# Reshaping a nanobody against a flavin reductase

Our target is a flavin reductase from Micromonosporaceae, or possibly one domain of it. The site we are looking at consists mostly of loops.

Target sequence: MTAHVPVRPSWACAACAEDWPCDVRRAELAAEPRTSVMVFLAGHFGEAVGDLPAVPVGELYRRFLGGSSTAPARDNAKPWRRR

Starting nanobody: EVQLQASGGGLVQAGGSLRLSCAASGRTSDILAVAWFRQAPGKEREFVTAIRWDAGVASYTDSVKGRFTISRDNAKNTVYLEMNSLKPEDTAVYYCATRLRYLGGPLRNDEAYDYWGQGTQVTVSS

Predicted structure:
Amino acid sequence: MTAHVPVRPSWACAACAEDWPCDVRRAELAAEPRTSVMVFLAGHFGEAVGDLPAVPVGELYRRFLGGSSTAPARDNAKPWRRR
Amino acid sequence: EVQLQASGGGLVQAGGSLRLSCAASGRTSDILAVAWFRQAPGKEREFVTAIRWDAGVASYTDSVKGRFTISRDNAKNTVYLEMNSLKPEDTAVYYCATRLRYLGGPLRNDEAYDYWGQGTQVTVSS
Repeated sequence: MTAHVPVRPSWACAACAEDWPCDVRRAELAAEPRTSVMVFLAGHFGEAVGDLPAVPVGELYRRFLGGSSTAPARDNAKPWRRR
Repeated sequence: EVQLQASGGGLVQAGGSLRLSCAASGRTSDILAVAWFRQAPGKEREFVTAIRWDAGVASYTDSVKGRFTISRDNAKNTVYLEMNSLKPEDTAVYYCATRLRYLGGPLRNDEAYDYWGQGTQVTVSS
């Protein structure tokens, strides 16, 4: 059985072909501490920005870090691009 | 705009094989995924398989897993569906479709596919 890990540089899931992190991987991560998951996904977001230069950075941000657990930083605390 | 041409359908006996082709033309540089859907008479269209264009990884519905193989030839902008061990239940019009957007949700979500080919008939006789 293939693990739900990203295939770089495309960031498709190796097991299910969905955009990584896929629903299965997200369910696995839901059992881990929220802060650890956020750090983990932020690191991968940075890698994905480098691998996928044709994808708007805001789309990648939403894909990796835009879940309901993300604080409303888009309005006040994080001055990174908000367009 | 992307235009898709599906071909390779036909009549085959149960246990036989067919290879479908889906050739893409037009604005093909932004294709993210190509999928095959099928629709039997009187039934709703159903997902069969999809391939991620750049990664080459694929997903299959359970009923075809192990029998069908999707592949791509990026130089020709063409996706192939090799269908082996065909069953009468595989009889349907097969459609290929492309997804050009990143916010499409699951690969089986037919509403997220931007361009669709004309169908090609596959008929499997018992």

Nothing here has been assayed: the structures and effects on binding are all model predictions. Numbering is sequential along each chain, rather than by antibody convention.

In the binder's CDR2 loop, Arg52 lies against target Ala12 and Ala17, hydrogen-bonds to the latter's backbone, and forms a salt bridge with target Asp19. Its neighbours Asp54 and Val57 touch target Ser10 and Ala17, respectively. In CDR3, Tyr102 meets target Val55, while Leu107 covers target Ala17 and Glu18.

Every swap is made in the parent sequence, meaning the best binder so far.

## Mutant 1

Should the binder carry leucine 32 to tyrosine and alanine 55 to aspartate, its predicted affinity falls sharply. Leu32, in CDR1, has no stable contact, while Ala55, in CDR2, grazes target Val7, Ser10 and Ala12. The mutant cannot be placed reliably, perhaps because a carboxylate is costly to shield from water there.

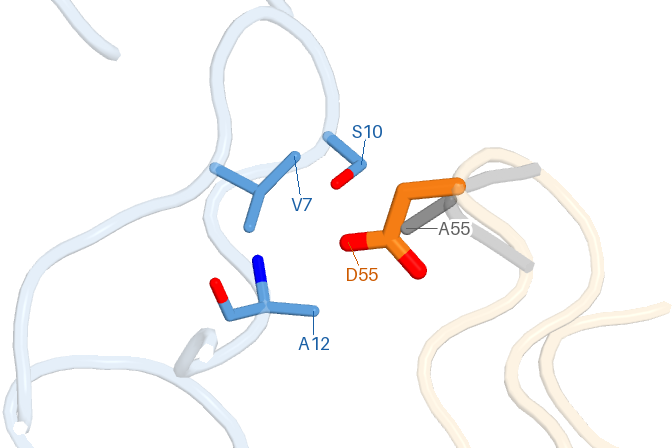
Alanine 55 to aspartate is overlaid on the parent's pose, old side chain gray and new orange, with target Val7, Ser10 and Ala12 in blue. Only one of the repeated predictions is pictured each time, with dashes for its possible hydrogen bonds; some don't hold up in repeat predictions, and the text doesn't count them.

## Mutant 2

With arginine 52 to tyrosine and leucine 103 to tyrosine, the modelled interface is likely far worse than the parent's. Leu103, in CDR3, has no regular partner to lose, but tyrosine cannot reproduce Arg52's salt bridge to target Asp19. No dependable pose emerges.

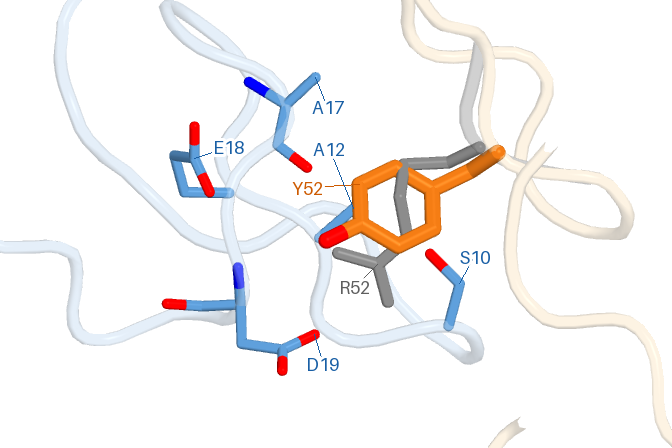
Arginine 52 to tyrosine is overlaid near target Ala12, Ala17 and Asp19.

## Mutant 3

If valine 57 to phenylalanine and proline 106 to lysine are applied, predicted binding goes down. Val57 rests on target Ala17, and Pro106, in CDR3, skims target Glu18. The larger ring may crowd the surface, although the new arrangement is uncertain.

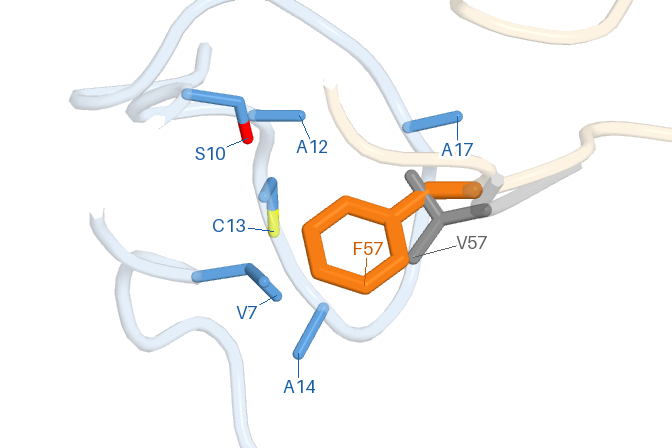
Valine 57 to phenylalanine is overlaid near target Val7, Ala14 and Ala17.

## Mutant 4

Arginine 52 to leucine with leucine 107 to tyrosine, compared with the parent sequence, produces much looser predicted binding. The charge facing target Asp19 disappears, and a bulky ring replaces the leucine covering target Ala17 and Glu18. Either could explain why no convincing complex forms.

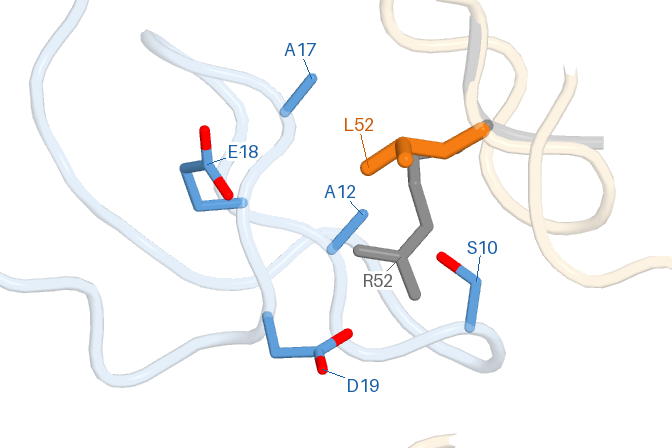
Arginine 52 to leucine is overlaid near target Ala17 and Asp19.

## Mutant 5

If aspartate 54 to asparagine and alanine 55 to phenylalanine are introduced, binding is expected to weaken. Asparagine removes a charge beside target Ser10, and phenylalanine may need more room than Ala55's glancing contact allows. The mutant's placement is too uncertain to separate these effects.

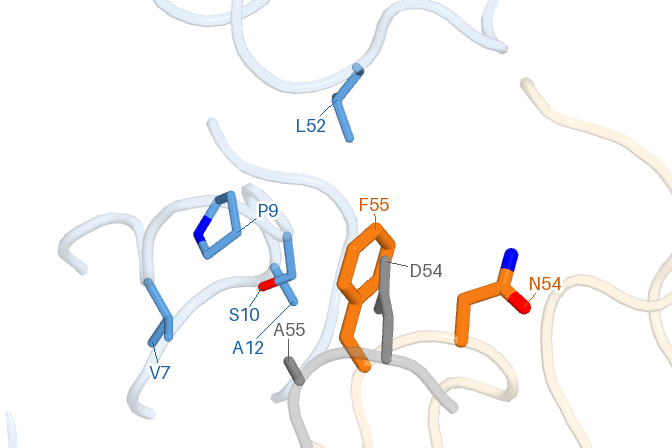
Aspartate 54 to asparagine and alanine 55 to phenylalanine appear with target Val7, Pro9 and Ser10.

## Mutant 6

The arginine 52 to histidine, serine 59 to phenylalanine mutant shows far poorer computed binding. Histidine, shorter and mostly neutral, is probably a weak partner for target Asp19. Ser59, in CDR2, only brushes target Cys16 and Ala17, and we cannot tell where its replacement settles.

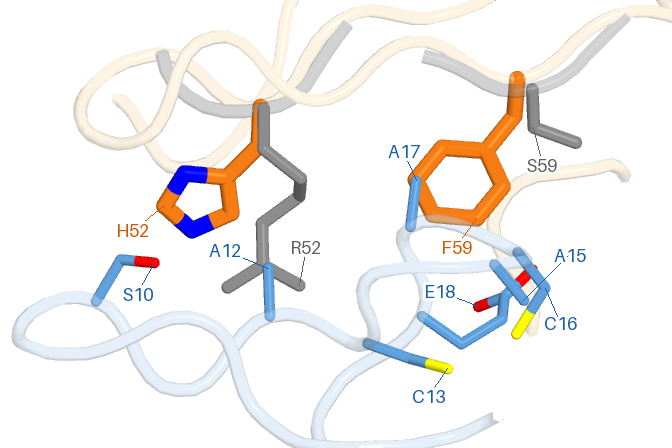
Arginine 52 to histidine and serine 59 to phenylalanine are overlaid near target Cys16, Ala17 and Glu18.

## Mutant 7

Should the binder carry aspartate 54 to glutamate and tyrosine 102 to tryptophan, its predicted affinity falls. Both swaps keep the general chemistry but add size, which may disturb the fit against target Ser10 and Val55. The new contacts are unresolved.

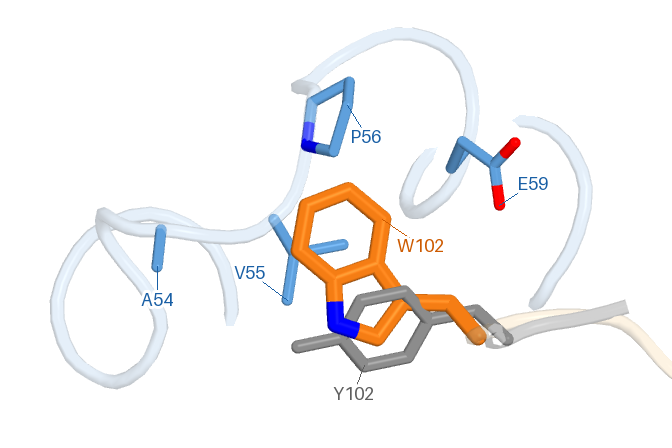
Tyrosine 102 to tryptophan is overlaid near target Val55 and Glu59.

## Mutant 8

For arginine 52 to asparagine and proline 106 to tyrosine, the computed interface is likely much worse than the parent's. No trustworthy pose remains. Asparagine can hydrogen-bond, but lacks the reach and charge that arginine offers target Asp19.

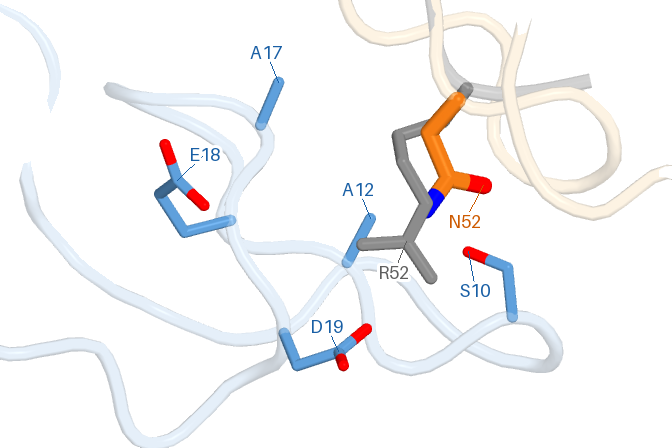
Arginine 52 to asparagine is overlaid near target Ala17 and Asp19.

## Mutant 9

If tyrosine 102 to arginine and proline 106 to lysine are applied, predicted binding goes up. Arg102 keeps the contact with target Val55 and adds a salt bridge to target Glu59. Lys106 lies along target Glu18 and pairs with target Asp23, in a helix. The binder shifts, and its Ser59 hydrogen-bonds to the backbone of target Cys16.

Positive charges seem to suit this acidic surface, though Lys106 was not enough in mutant 3. Both swaps enter the parent sequence.

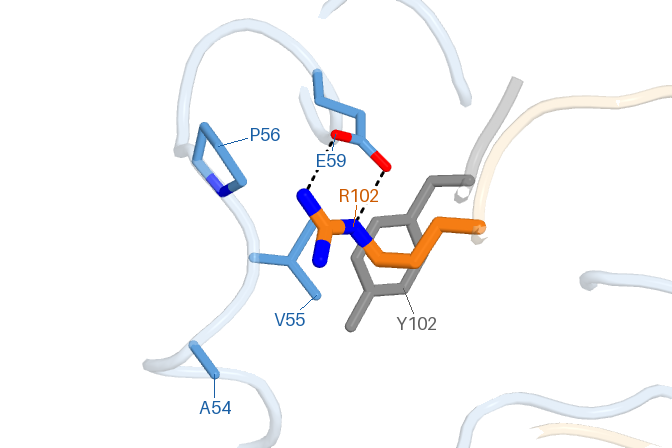
Tyrosine 102 to arginine appears with target Val55 and Glu59.

## Mutant 10

Asparagine 109 to arginine with aspartate 114 to leucine produces far looser modelled binding than the new parent. Neither CDR3 position has a steady partner beforehand, and the mutant has no reliable placement, so contacts do not explain the loss.

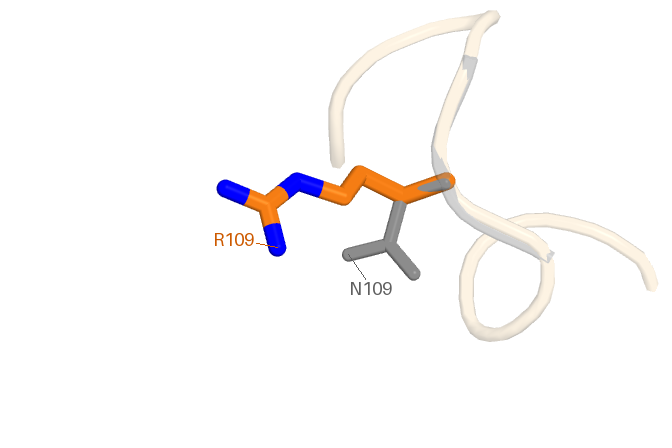
Asparagine 109 to arginine is overlaid on the parent's pose, with no target residue close enough to draw.

## Mutant 11

If valine 57 to isoleucine and arginine 102 to tyrosine are introduced, predicted binding weakens. Ile57 touches target Val7, Ala14 and Ala17, just as the parent's valine does. Tyr102 retains target Val55 but gives up the bridge to target Glu59. That looks the likelier cause, although binder Ser59 and Leu103 also lose packing.

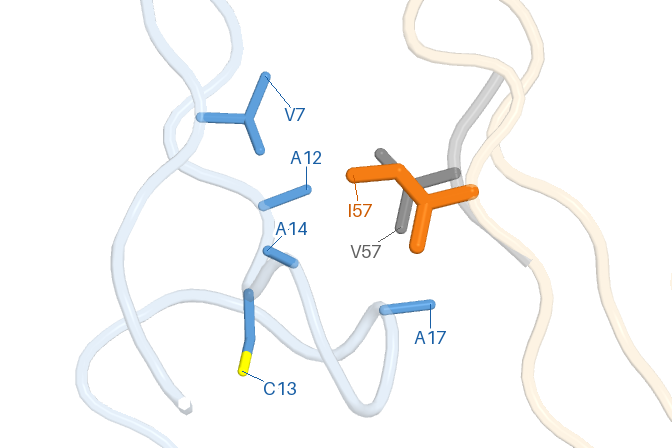
Valine 57 to isoleucine appears with target Val7, Ala14 and Ala17.

## Mutant 12

The alanine 55 to serine, serine 59 to histidine mutant shows much poorer predicted binding. Position 55 becomes polar near target Ala12, and histidine may disrupt Ser59's hydrogen bond to target Cys16. Without a credible pose, both explanations remain tentative.

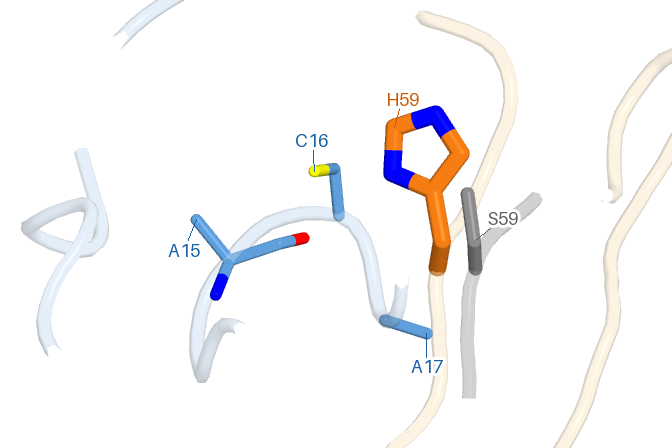
Serine 59 to histidine appears with target Ala15, Cys16 and Ala17.

## Mutant 13

Should the binder carry arginine 52 to alanine and leucine 107 to isoleucine, its expected affinity drops steeply. Alanine removes the charge and most of the side chain lying across target Ala12 and Ala17, while isoleucine alters the branching beside target Glu18. The binder finds no clear seat.

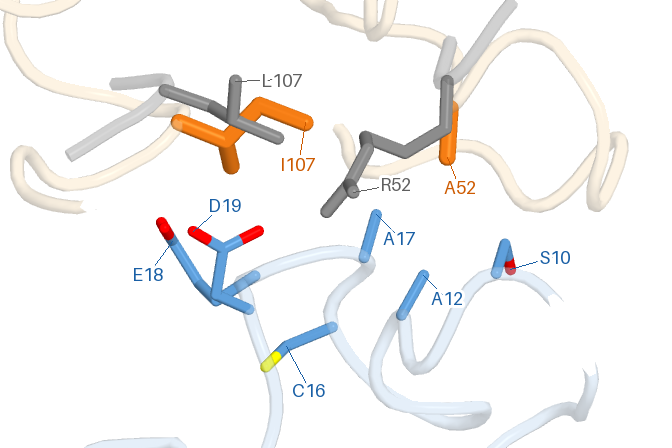
Arginine 52 to alanine and leucine 107 to isoleucine appear with target Ala17, Glu18 and Asp19.

## Mutant 14

With leucine 32 to aspartate and aspartate 114 to leucine, the predicted interface is likely far better than the parent's. The swapped residues' contacts do not explain this: Asp32 sits near target Asp19, a like charge, and position 114 still has no stable partner.

The binder moves, however. Its Arg99 gains a salt bridge to target Asp19 and its Ala55 settles on target Val7, while its Val57 leaves that valine and its Ser59 releases target Cys16. The benefit may therefore be indirect. Leu114 also appeared in mutant 10, but neither swap is tested alone. Both carry forward.

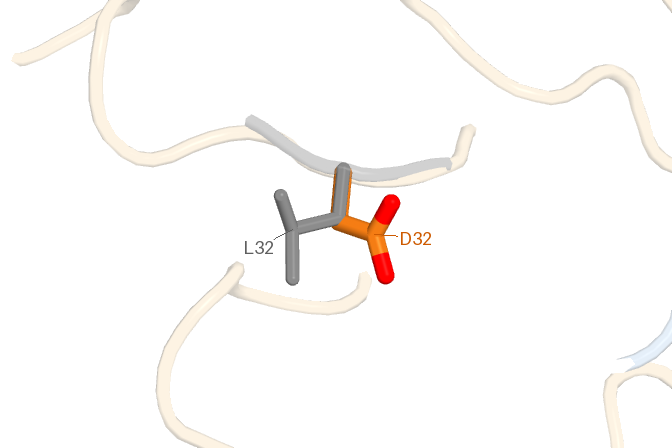
Leucine 32 to aspartate is shown with the old binder overlaid on the new pose and no target residue close enough to draw.

## Mutant 15

If arginine 52 to glutamine and leucine 107 to tryptophan are applied, computed binding goes far down. Glutamine offers target Asp19 no charge, and tryptophan may be too large for leucine's place on target Ala17 and Glu18. The resulting geometry is uncertain.

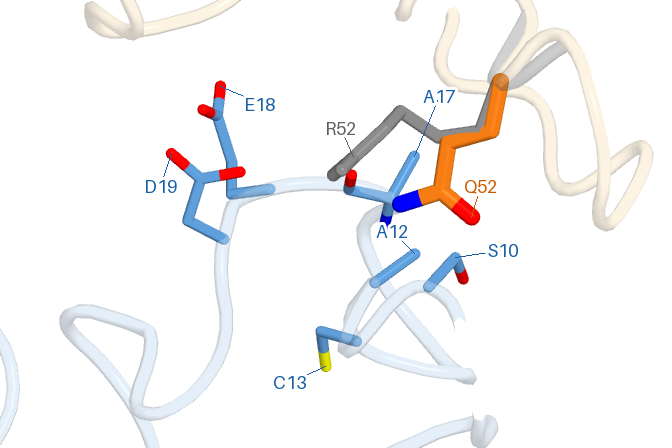
Arginine 52 to glutamine is overlaid near target Ala17 and Asp19.

## Mutant 16

Arginine 52 to lysine with leucine 107 to alanine produces much looser predicted binding than the parent, and no settled pose. Lysine keeps the charge but lacks arginine's forked head, which engages both the target's Asp19 and its Ala17 backbone. Yet Ala107 also sacrifices packing surface, so we cannot blame lysine alone.

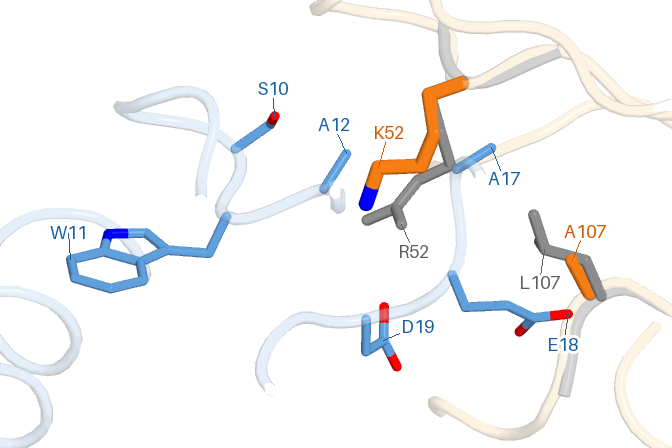
Arginine 52 to lysine and leucine 107 to alanine are overlaid near target Ala17, Glu18 and Asp19.

## Mutant 17

If arginine 52 to asparagine and leucine 107 to arginine are introduced, binding is predicted to weaken greatly. A positive charge at the position facing target Glu18 apparently cannot make up for losing the original arginine and leucine, and the complex is poorly defined.

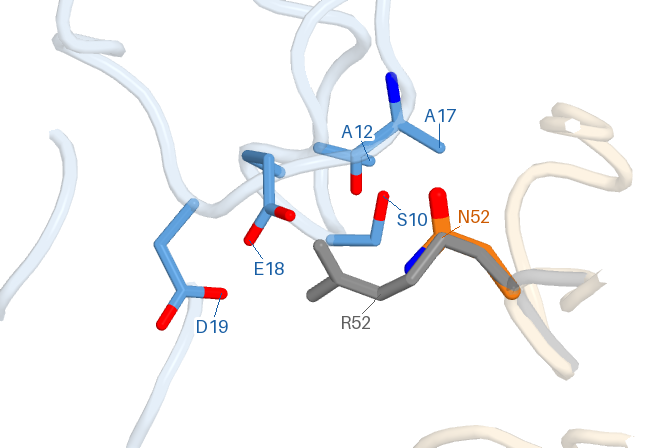
Arginine 52 to asparagine is overlaid near target Ala17, Glu18 and Asp19.

## Mutant 18

The serine 59 to arginine, leucine 103 to phenylalanine mutant shows better predicted binding. Where serine hardly reaches, Arg59 hydrogen-bonds to the backbone of target Cys16 and lies along target Glu18, forming a salt bridge. Phe103 rests against target Arg81, a plausible partner for an aromatic ring.

As the pose adjusts, binder Arg102 meets target Ala54, and binder Gly105 and Asn109 hydrogen-bond to the target's Asp19 and Ala77 backbone, respectively. Binder Lys106 slips off target Glu18. Either swap may contribute, and both join the parent sequence.

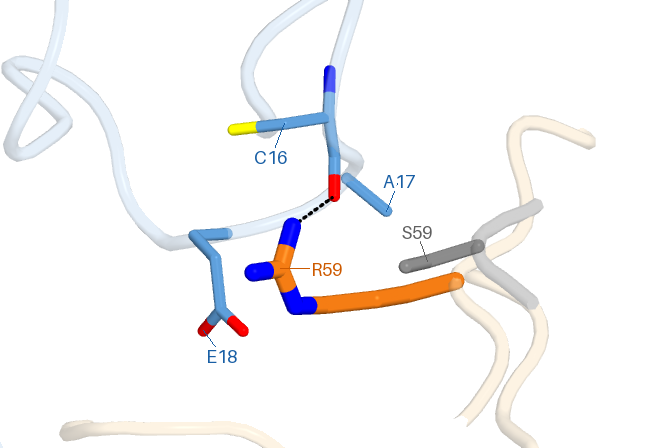
Serine 59 to arginine appears with target Cys16, Ala17 and Glu18.

## Mutant 19

Should the binder carry glutamate 111 to asparagine and leucine 114 to methionine, its predicted affinity falls. In CDR3, the shorter Asn111 only grazes target Pro79, where glutamate fitted closely. Met114 reaches target Trp80 and Arg81, but the binder shifts: its Phe103 trades target Arg81 for Trp80, and its Gly105 and Asn109 lose their hydrogen bonds. Those losses seem to outweigh the new packing, and the parent stays.

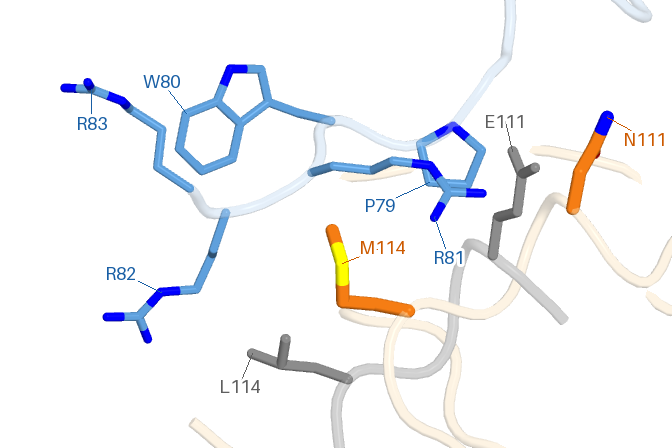
Glutamate 111 to asparagine and leucine 114 to methionine appear with target Pro79, Trp80 and Arg81.

## What this target wants

Our best design is mutant 18, predicted to bind far better than the start. It carries Asp32, Arg59, Arg102, Phe103, Lys106 and Leu114.

Final sequence: EVQLQASGGGLVQAGGSLRLSCAASGRTSDIDAVAWFRQAPGKEREFVTAIRWDAGVARYTDSVKGRFTISRDNAKNTVYLEMNSLKPEDTAVYYCATRLRRFGGKLRNDEAYLYWGQGTQVTVSS

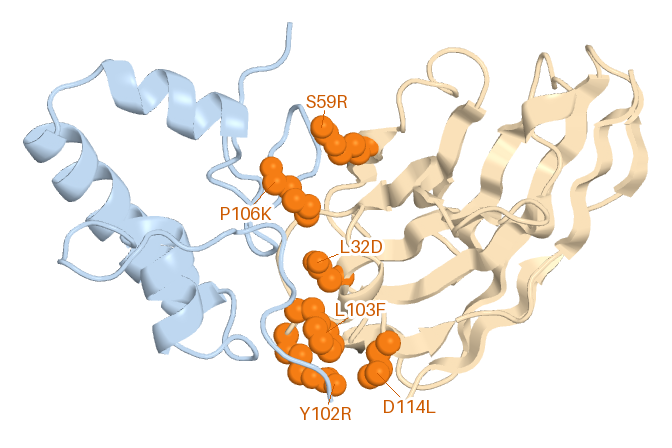
The final complex shows the target in pale blue and the binder in pale orange, with changed side chains as orange spheres.

The predictions favor long, positive side chains facing the target's acids: binder Arg52 and Arg99 at target Asp19, binder Arg59 at target Glu18, and binder Lys106 at target Asp23. Arginine also seems preferable at binder position 102, although its final contact is with target Ala54.

Around these, they favor modest nonpolar residues, with binder Ala55, Val57 and Leu107 covering target Val7, Ala17 and Glu18. Binder Phe103, Asn109, Glu111 and Ala112 extend the interface onto the target loop from Ala77 to Arg81. Binder Asp32 and Leu114 are favored as a pair, for unclear reasons.

Above all, the predictions argue against replacing binder Arg52: every mutant lacking it fares far worse, though each carries a second swap. With the same caution, they discourage aromatic rings at binder positions 55, 57, 59 and 107.